The target was a ParB N-terminal domain-containing protein from Bacillota, possibly a single domain of it.

Target sequence: MRKNKKFTFSVEEARWYGSNHKIEQWVHSFLTTIGNNRGFSDGLKLQKRYWLGPVLCDLNMFGRCCGPEDGLKYYEPLLNFEERVKKMQLSIRDGWEVPPLIVNHNKGKFELNDGNHRYEALRRLDIHMYWVIFWDSDNHLHTLKERIKR

Starting design, a 66-residue minibinder: MTRTRSFTLLDGVILTVTVTELGDIYRVRRTYSDDPDDDVITDFPRHPNDPDYDDEFFLSFLFGPD

Folding the sequences together gives this model.
């Protein structure tokens, strides 16, 4: 079946795809459209990936990997980063339910691949729990169950 | 400076990633072996420190920030 149906990219939609074992399809559809991160979609296609979620998580389990701060893996100039975060804060304040964050798990370590600006906006709005889709290049996501419950 | 690396996707498509340094940005061009008309260009902020130009450097443009 073609993937030409209209997506809403809501949390409710992502949860439906998760519960039907189709979350990878949803992720690619998101990344190549409103998510505007086609490179990540391509990177996910390099090999088989394993998926968990969306699940409601304590955002303190991981942090941003992109921004103006020293030591982050991906750099973004302060003014560019602030402009994007402020736009996201306004959208969330105005009632937009942002799509789930997409996070890599690798042997107990996390990398926030998609949603660095959403993460920061949520944090600034004092929102500490949000929906996360995890992926792993190895079949190790079963190890997260205890951490997510906490 | 322009650097190129190719990757084979699971479906057999060859993704070619070409990175050009343009002052304070990297211009990243992606082309696909199964669709020659699909030429995707994305600009990324250039890190102030010089990176090693290894596999991790190229992969960073595939798993990088939104």
């Amino acid at each position: 079946m073609r993937k030409n149906k209209k997506f809403t990219f809501s949390v409710e939609e992502a949860r439906w795809y998760g519960s039907n074992h189709k979350i990878e399809q949803w992720v690619h559809s998101f990344l190549t459209t409103i998510g505007n991160n086609r490179g990540f979609s391509d990177g996910l296609k390099l090999q088989k990936r394993y998926w968990l979620g969306p699940v409601l998580c304590d955002l303190n389990m991981f942090g941003r990997c992109c921004g103006p701060e020293d030591g982050l893996k991906y750099y973004e100039p302060l003014l560019n980063f602030e402009e994007r975060v402020k736009k996201m804060q306004l959208s969330i304040r105005d009632g937009w339910e942002v799509p789930p964050l997409i996070v890599n798990h690798n042997k107990g370590k996390f990398e926030l691949n998609d949603g660095n600006h959403r993460y920061e906006a949520l944090r600034r709005l004092d929102i500490h729990m949000y929906w996360v889709i995890f992926w792993d290049s190895d079949n190790h996501l079963h190890t997260l169950k205890e951490r997510i419950k906490r | 400076m322009t650097r190129t690396r190719s990757f084979t996707l699971l479906d057999g498509v060859i993704l070619t990633v070409t990175v050009t340094e343009l002052g304070d940005i990297y211009r990243v061009r992606r082309t696909y072996s199964d669709d020659p008309d699909d030429d995707v260009i994305t600009d990324f902020p250039r890190h102030p420190n010089d990176p090693d130009y290894d596999d991790e450097f190229f992969l960073s443009f595939l798993f990088g920030p939104d």

The site centred on a target helix spanning R38 to L46, along with flanking loops, a loop carrying Y74 to P77, and nearby R84, N113 and W135. The binder approached it with its strands, helix and C-terminal tail. All structures and changes in binding described here were computed, and none was measured. Each step mutated the running best, initially the starting design, and was compared with it.

## Step 1: positions 7 and 61

F7→I with F61→Q was strongly disfavored by the calculation. F7, in the first strand, had rested on target L46, while F61, in the helix, had no consistent target contact. The variant gave no reliable binding pose, and neither mutation could be singled out.

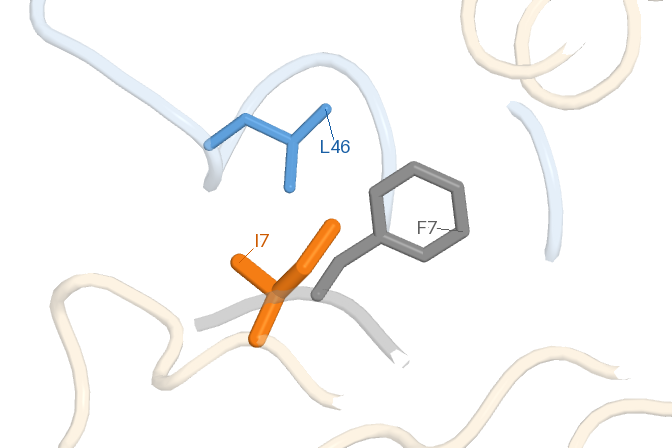
F7→I beside target L46, with the old side chain gray, the new one orange and target residues blue. Here and below, any dashes link polar atoms that lie close in one sampled model; the text counts only contacts that most of the models share.

## Step 2: positions 7 and 10

F7→H with L10→R underperformed in silico. H7 still met target L46. Loop residue L10 had lain against target Q47 and shared a backbone hydrogen bond with K45. Arginine kept both, adding a salt bridge to target E24 and hydrogen bonds to the L44 and Q47 backbone. However, binder L62 lost contact with target G39.

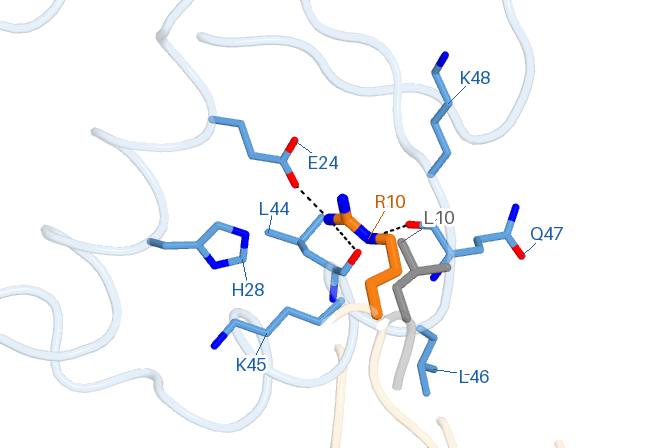
L10→R among target E24, H28 and L44 to K48.

## Step 3: positions 10 and 60

L10→R with S60→E was predicted to destabilize the complex. R10 repeated its contacts. Helix residue 60, formerly just brushing target Y74, now hydrogen-bonded to it and formed a salt bridge with K73. Binder L9 lost target L46, and binder L62 again lost G39. The exposed polar contacts may not have repaid the lost packing.

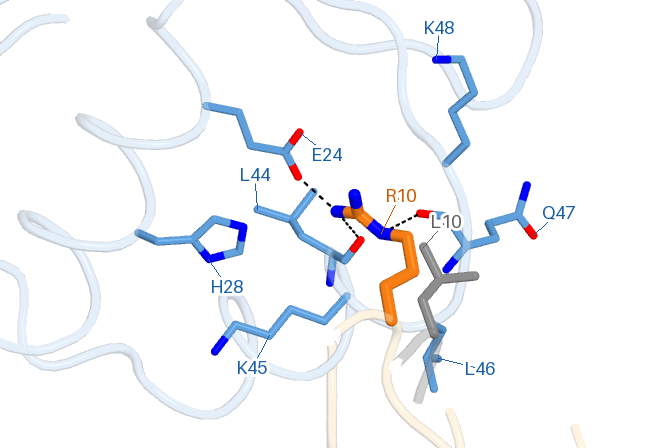
L10→R with target E24, H28, K45 and Q47.

## Step 4: positions 10 and 15

With L10→D and L15→E, the design was far less likely to bind, by the model, and no dependable pose emerged. L10 had contacted target K45 and Q47, and L15, in the second strand, had lain against target D42. A carboxylate at 15 could repel D42, although that mutation was not tested alone.

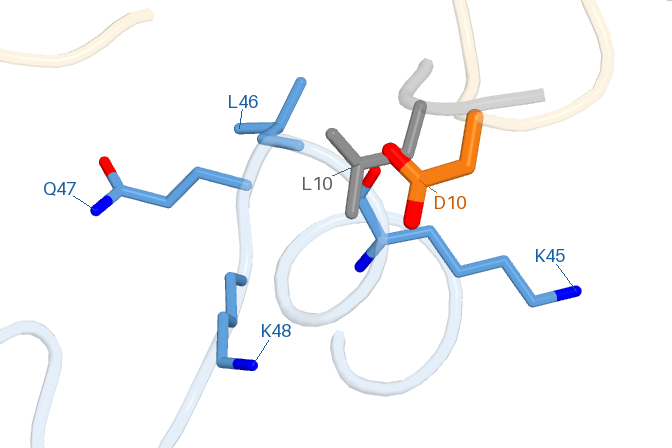
L10→D, overlaid on the earlier design's pose, near target K45 to K48.

## Step 5: position 66

D66→N left predicted binding essentially unchanged. The C-terminal aspartate had hydrogen-bonded to target R84 through its backbone, but sat near the like charge of D114. Asparagine removed that repulsion, still bonded to R84, and added hydrogen bonds to the target backbone at G35, N36, N113, G115 and N116. The contacts did not explain the lack of gain.

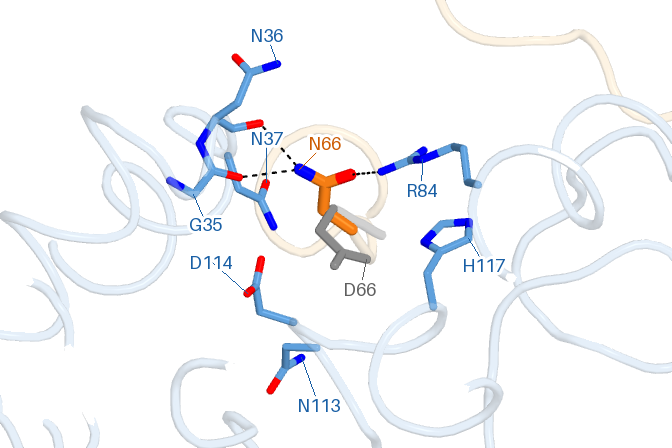
D66→N near target G35 to N37, R84, N113 and D114.

## Step 6: position 38

The calculation was indifferent to D38→E. Either acid in this binder loop formed a salt bridge with target R38, so the extra length apparently mattered little. The starting design remained the running best.

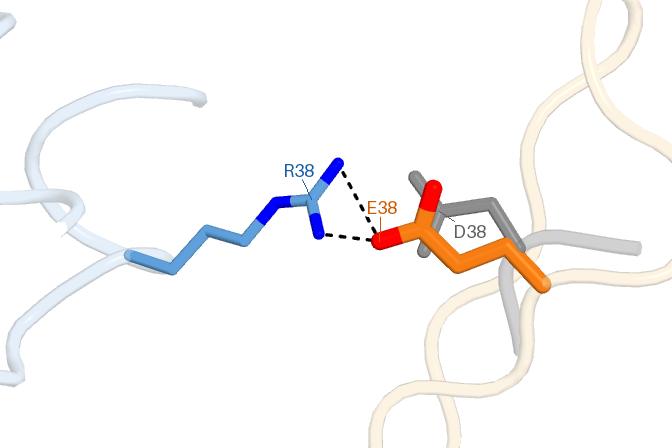
Binder D38→E beside target R38.

## Step 7: position 30

R30→Y was predicted to stabilize the complex and became the running best. Arginine in the third strand had only grazed target R38, G39 and D42. Tyrosine settled against G39, and binder F63 gained a backbone hydrogen bond to target N113. Glycine leaves the helix backbone exposed, which plausibly suited a flat ring.

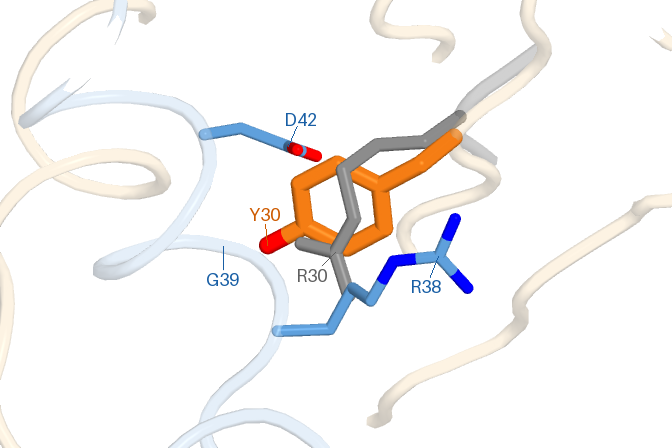
R30→Y facing target R38, G39 and D42.

## Step 8: position 9

L9→E was heavily disfavored by the calculation, leaving no credible pose. This first-strand leucine had packed against target K45 and L46. Although glutamate can pair with lysine, the position appeared to need a nonpolar group against L46 and the lysine's hydrocarbon stem.

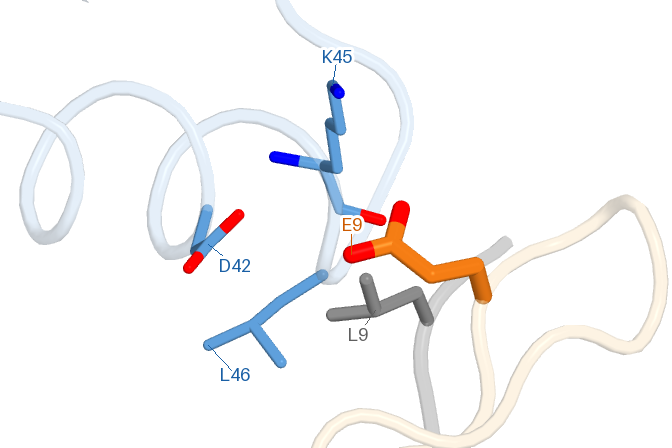
L9→E, superposed on the earlier design's pose, near target D42, K45 and L46.

## Step 9: positions 30 and 61

Y30→F with F61→S performed far worse in silico, and the binder could not be placed reliably. Y30 had covered target G39, which F61 had only skimmed. The lost tyrosine hydroxyl may have mattered. However, this was another polar replacement of F61 accompanied by loss of the pose, suggesting that its ring supported the binder's own fold.

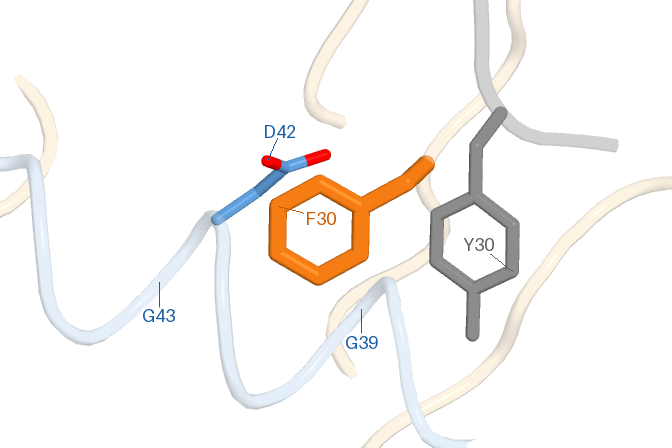
Y30→F opposite target G39, D42 and G43.

## Step 10: position 64

G64→V made the design less likely to bind, by the model. This tail glycine had lain lightly against target N37, Y74 and N113. Valine made a backbone hydrogen bond to N37, and the tail gained contacts with target C65, N113 and G115. But binder P45 and H47 lost their packing on the target's Y75–P77 segment. A branched residue may have reshaped the tail at that patch's expense.

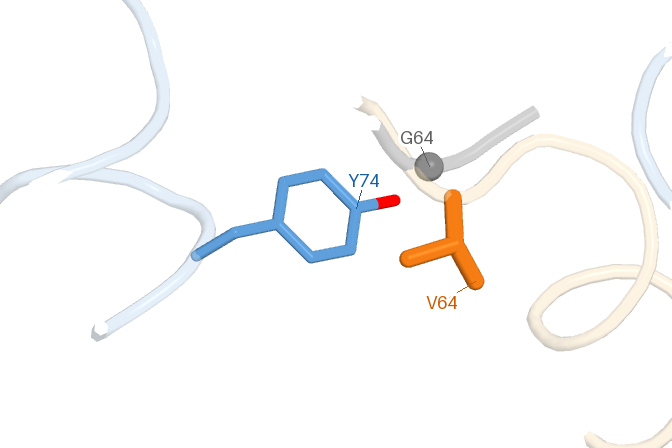
G64→V beside target Y74.

## Step 11: positions 40 and 62

V40→T with L62→M was predicted to destabilize the complex severely, and no trustworthy pose was found. V40, in the fourth strand, had packed against target R38, and helix residue L62 against G39 and G43. Added polarity at 40 or a poorer fit at 62 could have been responsible.

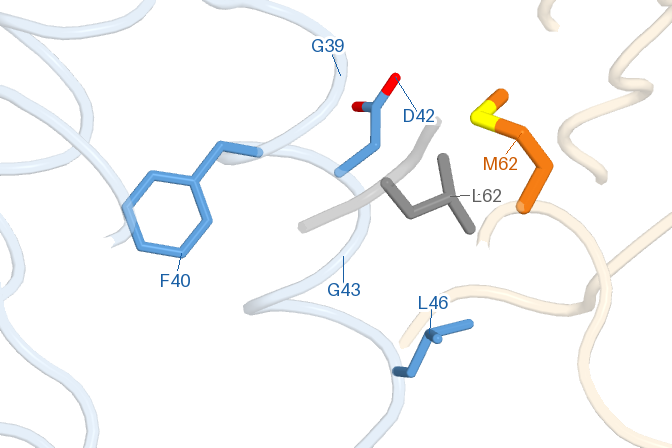
L62→M, placed on the earlier design's pose, near target G39, F40, D42, G43 and L46.

## Step 12: positions 7 and 10

F7→I with L10→W underperformed by a wide margin in silico. I7 retained target L46. Tryptophan bonded to and packed against target K45 but gave up leucine's contacts with L46 and Q47. Binder L62 traded target G39 and G43 for L46, and binder F63 lost its bond to N113. The binder's helix appeared less well seated, though neither mutation was isolated.

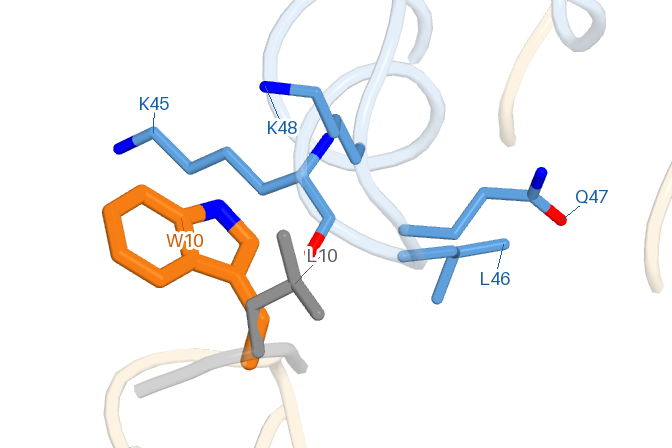
L10→W beside target K45 to K48.

## Step 13: positions 60 and 63

The calculation favored S60→R with F63→L, and both were carried forward. Arginine lay against target Y74, which serine had scarcely reached; its long, cationic side chain can suit an aromatic face. L63, also in the helix, kept the nonpolar contacts with target F40, G43 and W135 and the bond to N113, but relinquished L46 and R49. The gain came although binder D38 lost its salt bridge and binder L62 lost G39 and G43. Credit could not be divided between the mutations.

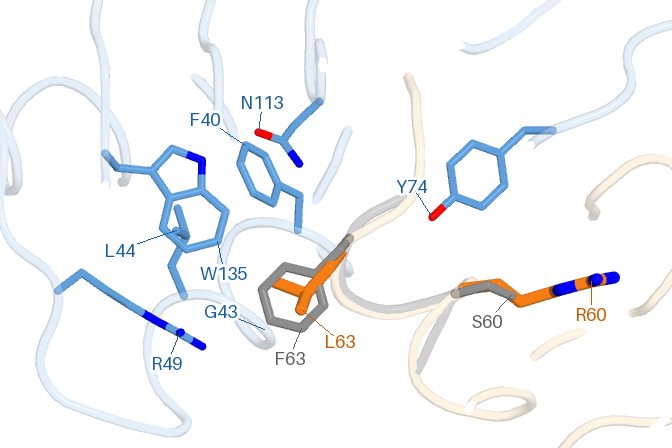
F63→L and S60→R with target F40, G43, R49, Y74, N113 and W135.

## Step 14: positions 40 and 66

V40→L with D66→T outperformed the running best in silico and replaced it. Leucine, like valine, packed against target R38. Threonine kept the backbone bond to target R84 and shed the like charge near D114, along with hydrogen bonds to N113, G115 and N116. Binder D38 regained its salt bridge, and binder L62 returned to G43. These recoveries may have helped. Charge removal alone was a doubtful explanation, since D66→N had changed little in an earlier background.

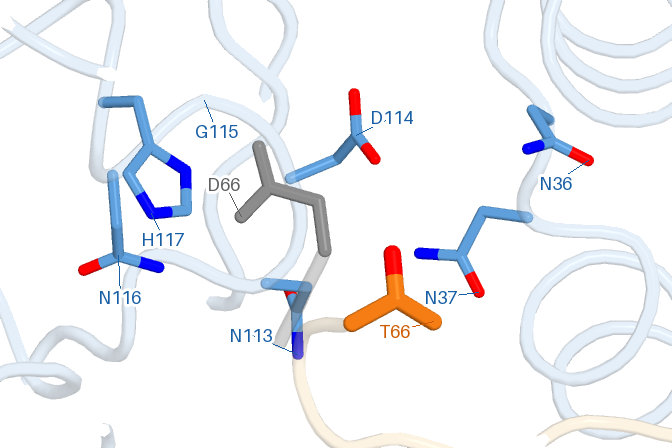
D66→T near target N36, N37 and N113 to H117.

## Step 15: positions 7 and 59

F7→A with L59→M made no appreciable difference to predicted binding and was not kept. Alanine largely withdrew from target L46, while M59 in the helix closed in on it, and binder L9 also gained contact. Other nonpolar side chains apparently could cover L46 in the ring's place.

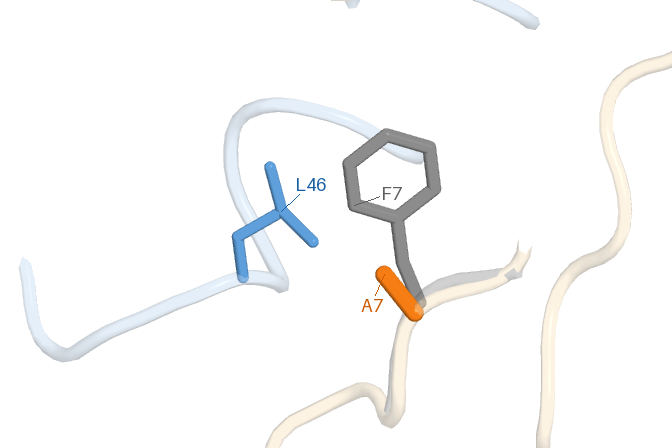
F7→A beside target L46.

## Step 16: positions 46 and 62

R46→E with L62→F left the design much less likely to bind, by the model, and shifted the pose. Binder loop residue 46 lost its slight contact with target Y75. F62 only grazed target G39, whereas leucine had packed against G43. Binder P45 and H47 lost contacts along target Y75–P77, and binder R60 approached the like charge of K73. The ring may have fitted poorly against the target helix, though the charge reversal could also have contributed.

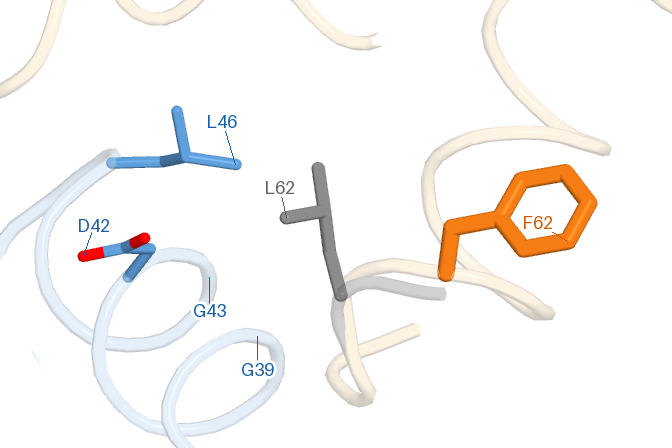
L62→F facing target G39, D42, G43 and L46.

## Final design and site preferences

The overall best came from step 14. It carried R30→Y, V40→L, S60→R, F63→L and D66→T, had a confidently modelled interface, and was strongly favored over the start by the calculation.

Final sequence: MTRTRSFTLLDGVILTVTVTELGDIYRVRYTYSDDPDDDLITDFPRHPNDPDYDDEFFLRFLLGPT

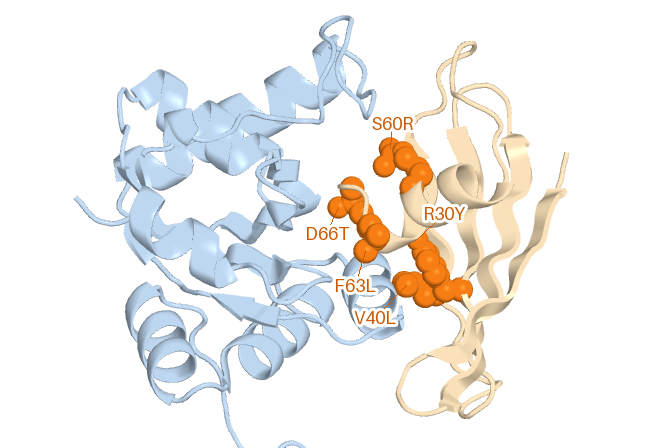
The final complex, with the target pale blue, the binder pale orange and side chains differing from the start as orange spheres.

The predictions favored close, mostly nonpolar packing along the target helix. The best single-mutation evidence supported tyrosine at binder position 30, over target G39, and a nonpolar residue at 9, against K45 and L46. Paired mutations were consistent with leucines at binder positions 10, 15, 40, 62 and 63, the last meeting target F40 and W135. They also supported phenylalanine at 61, perhaps for the fold.

At the edges, the favored design had R60 against target Y74, an uncharged T66, and an acid at 38 opposite target R38, where aspartate and glutamate served about equally. Glycine at 64 was preferred to valine, and binder P45 and H47 held the target's Y75–P77 segment.

The predictions argued against charge at binder position 9 and, less directly, against charge at 10 or 15, tryptophan at 10, polar residues at 61, and methionine or phenylalanine at 62. Extra hydrogen bonds and salt bridges did not by themselves improve predicted binding.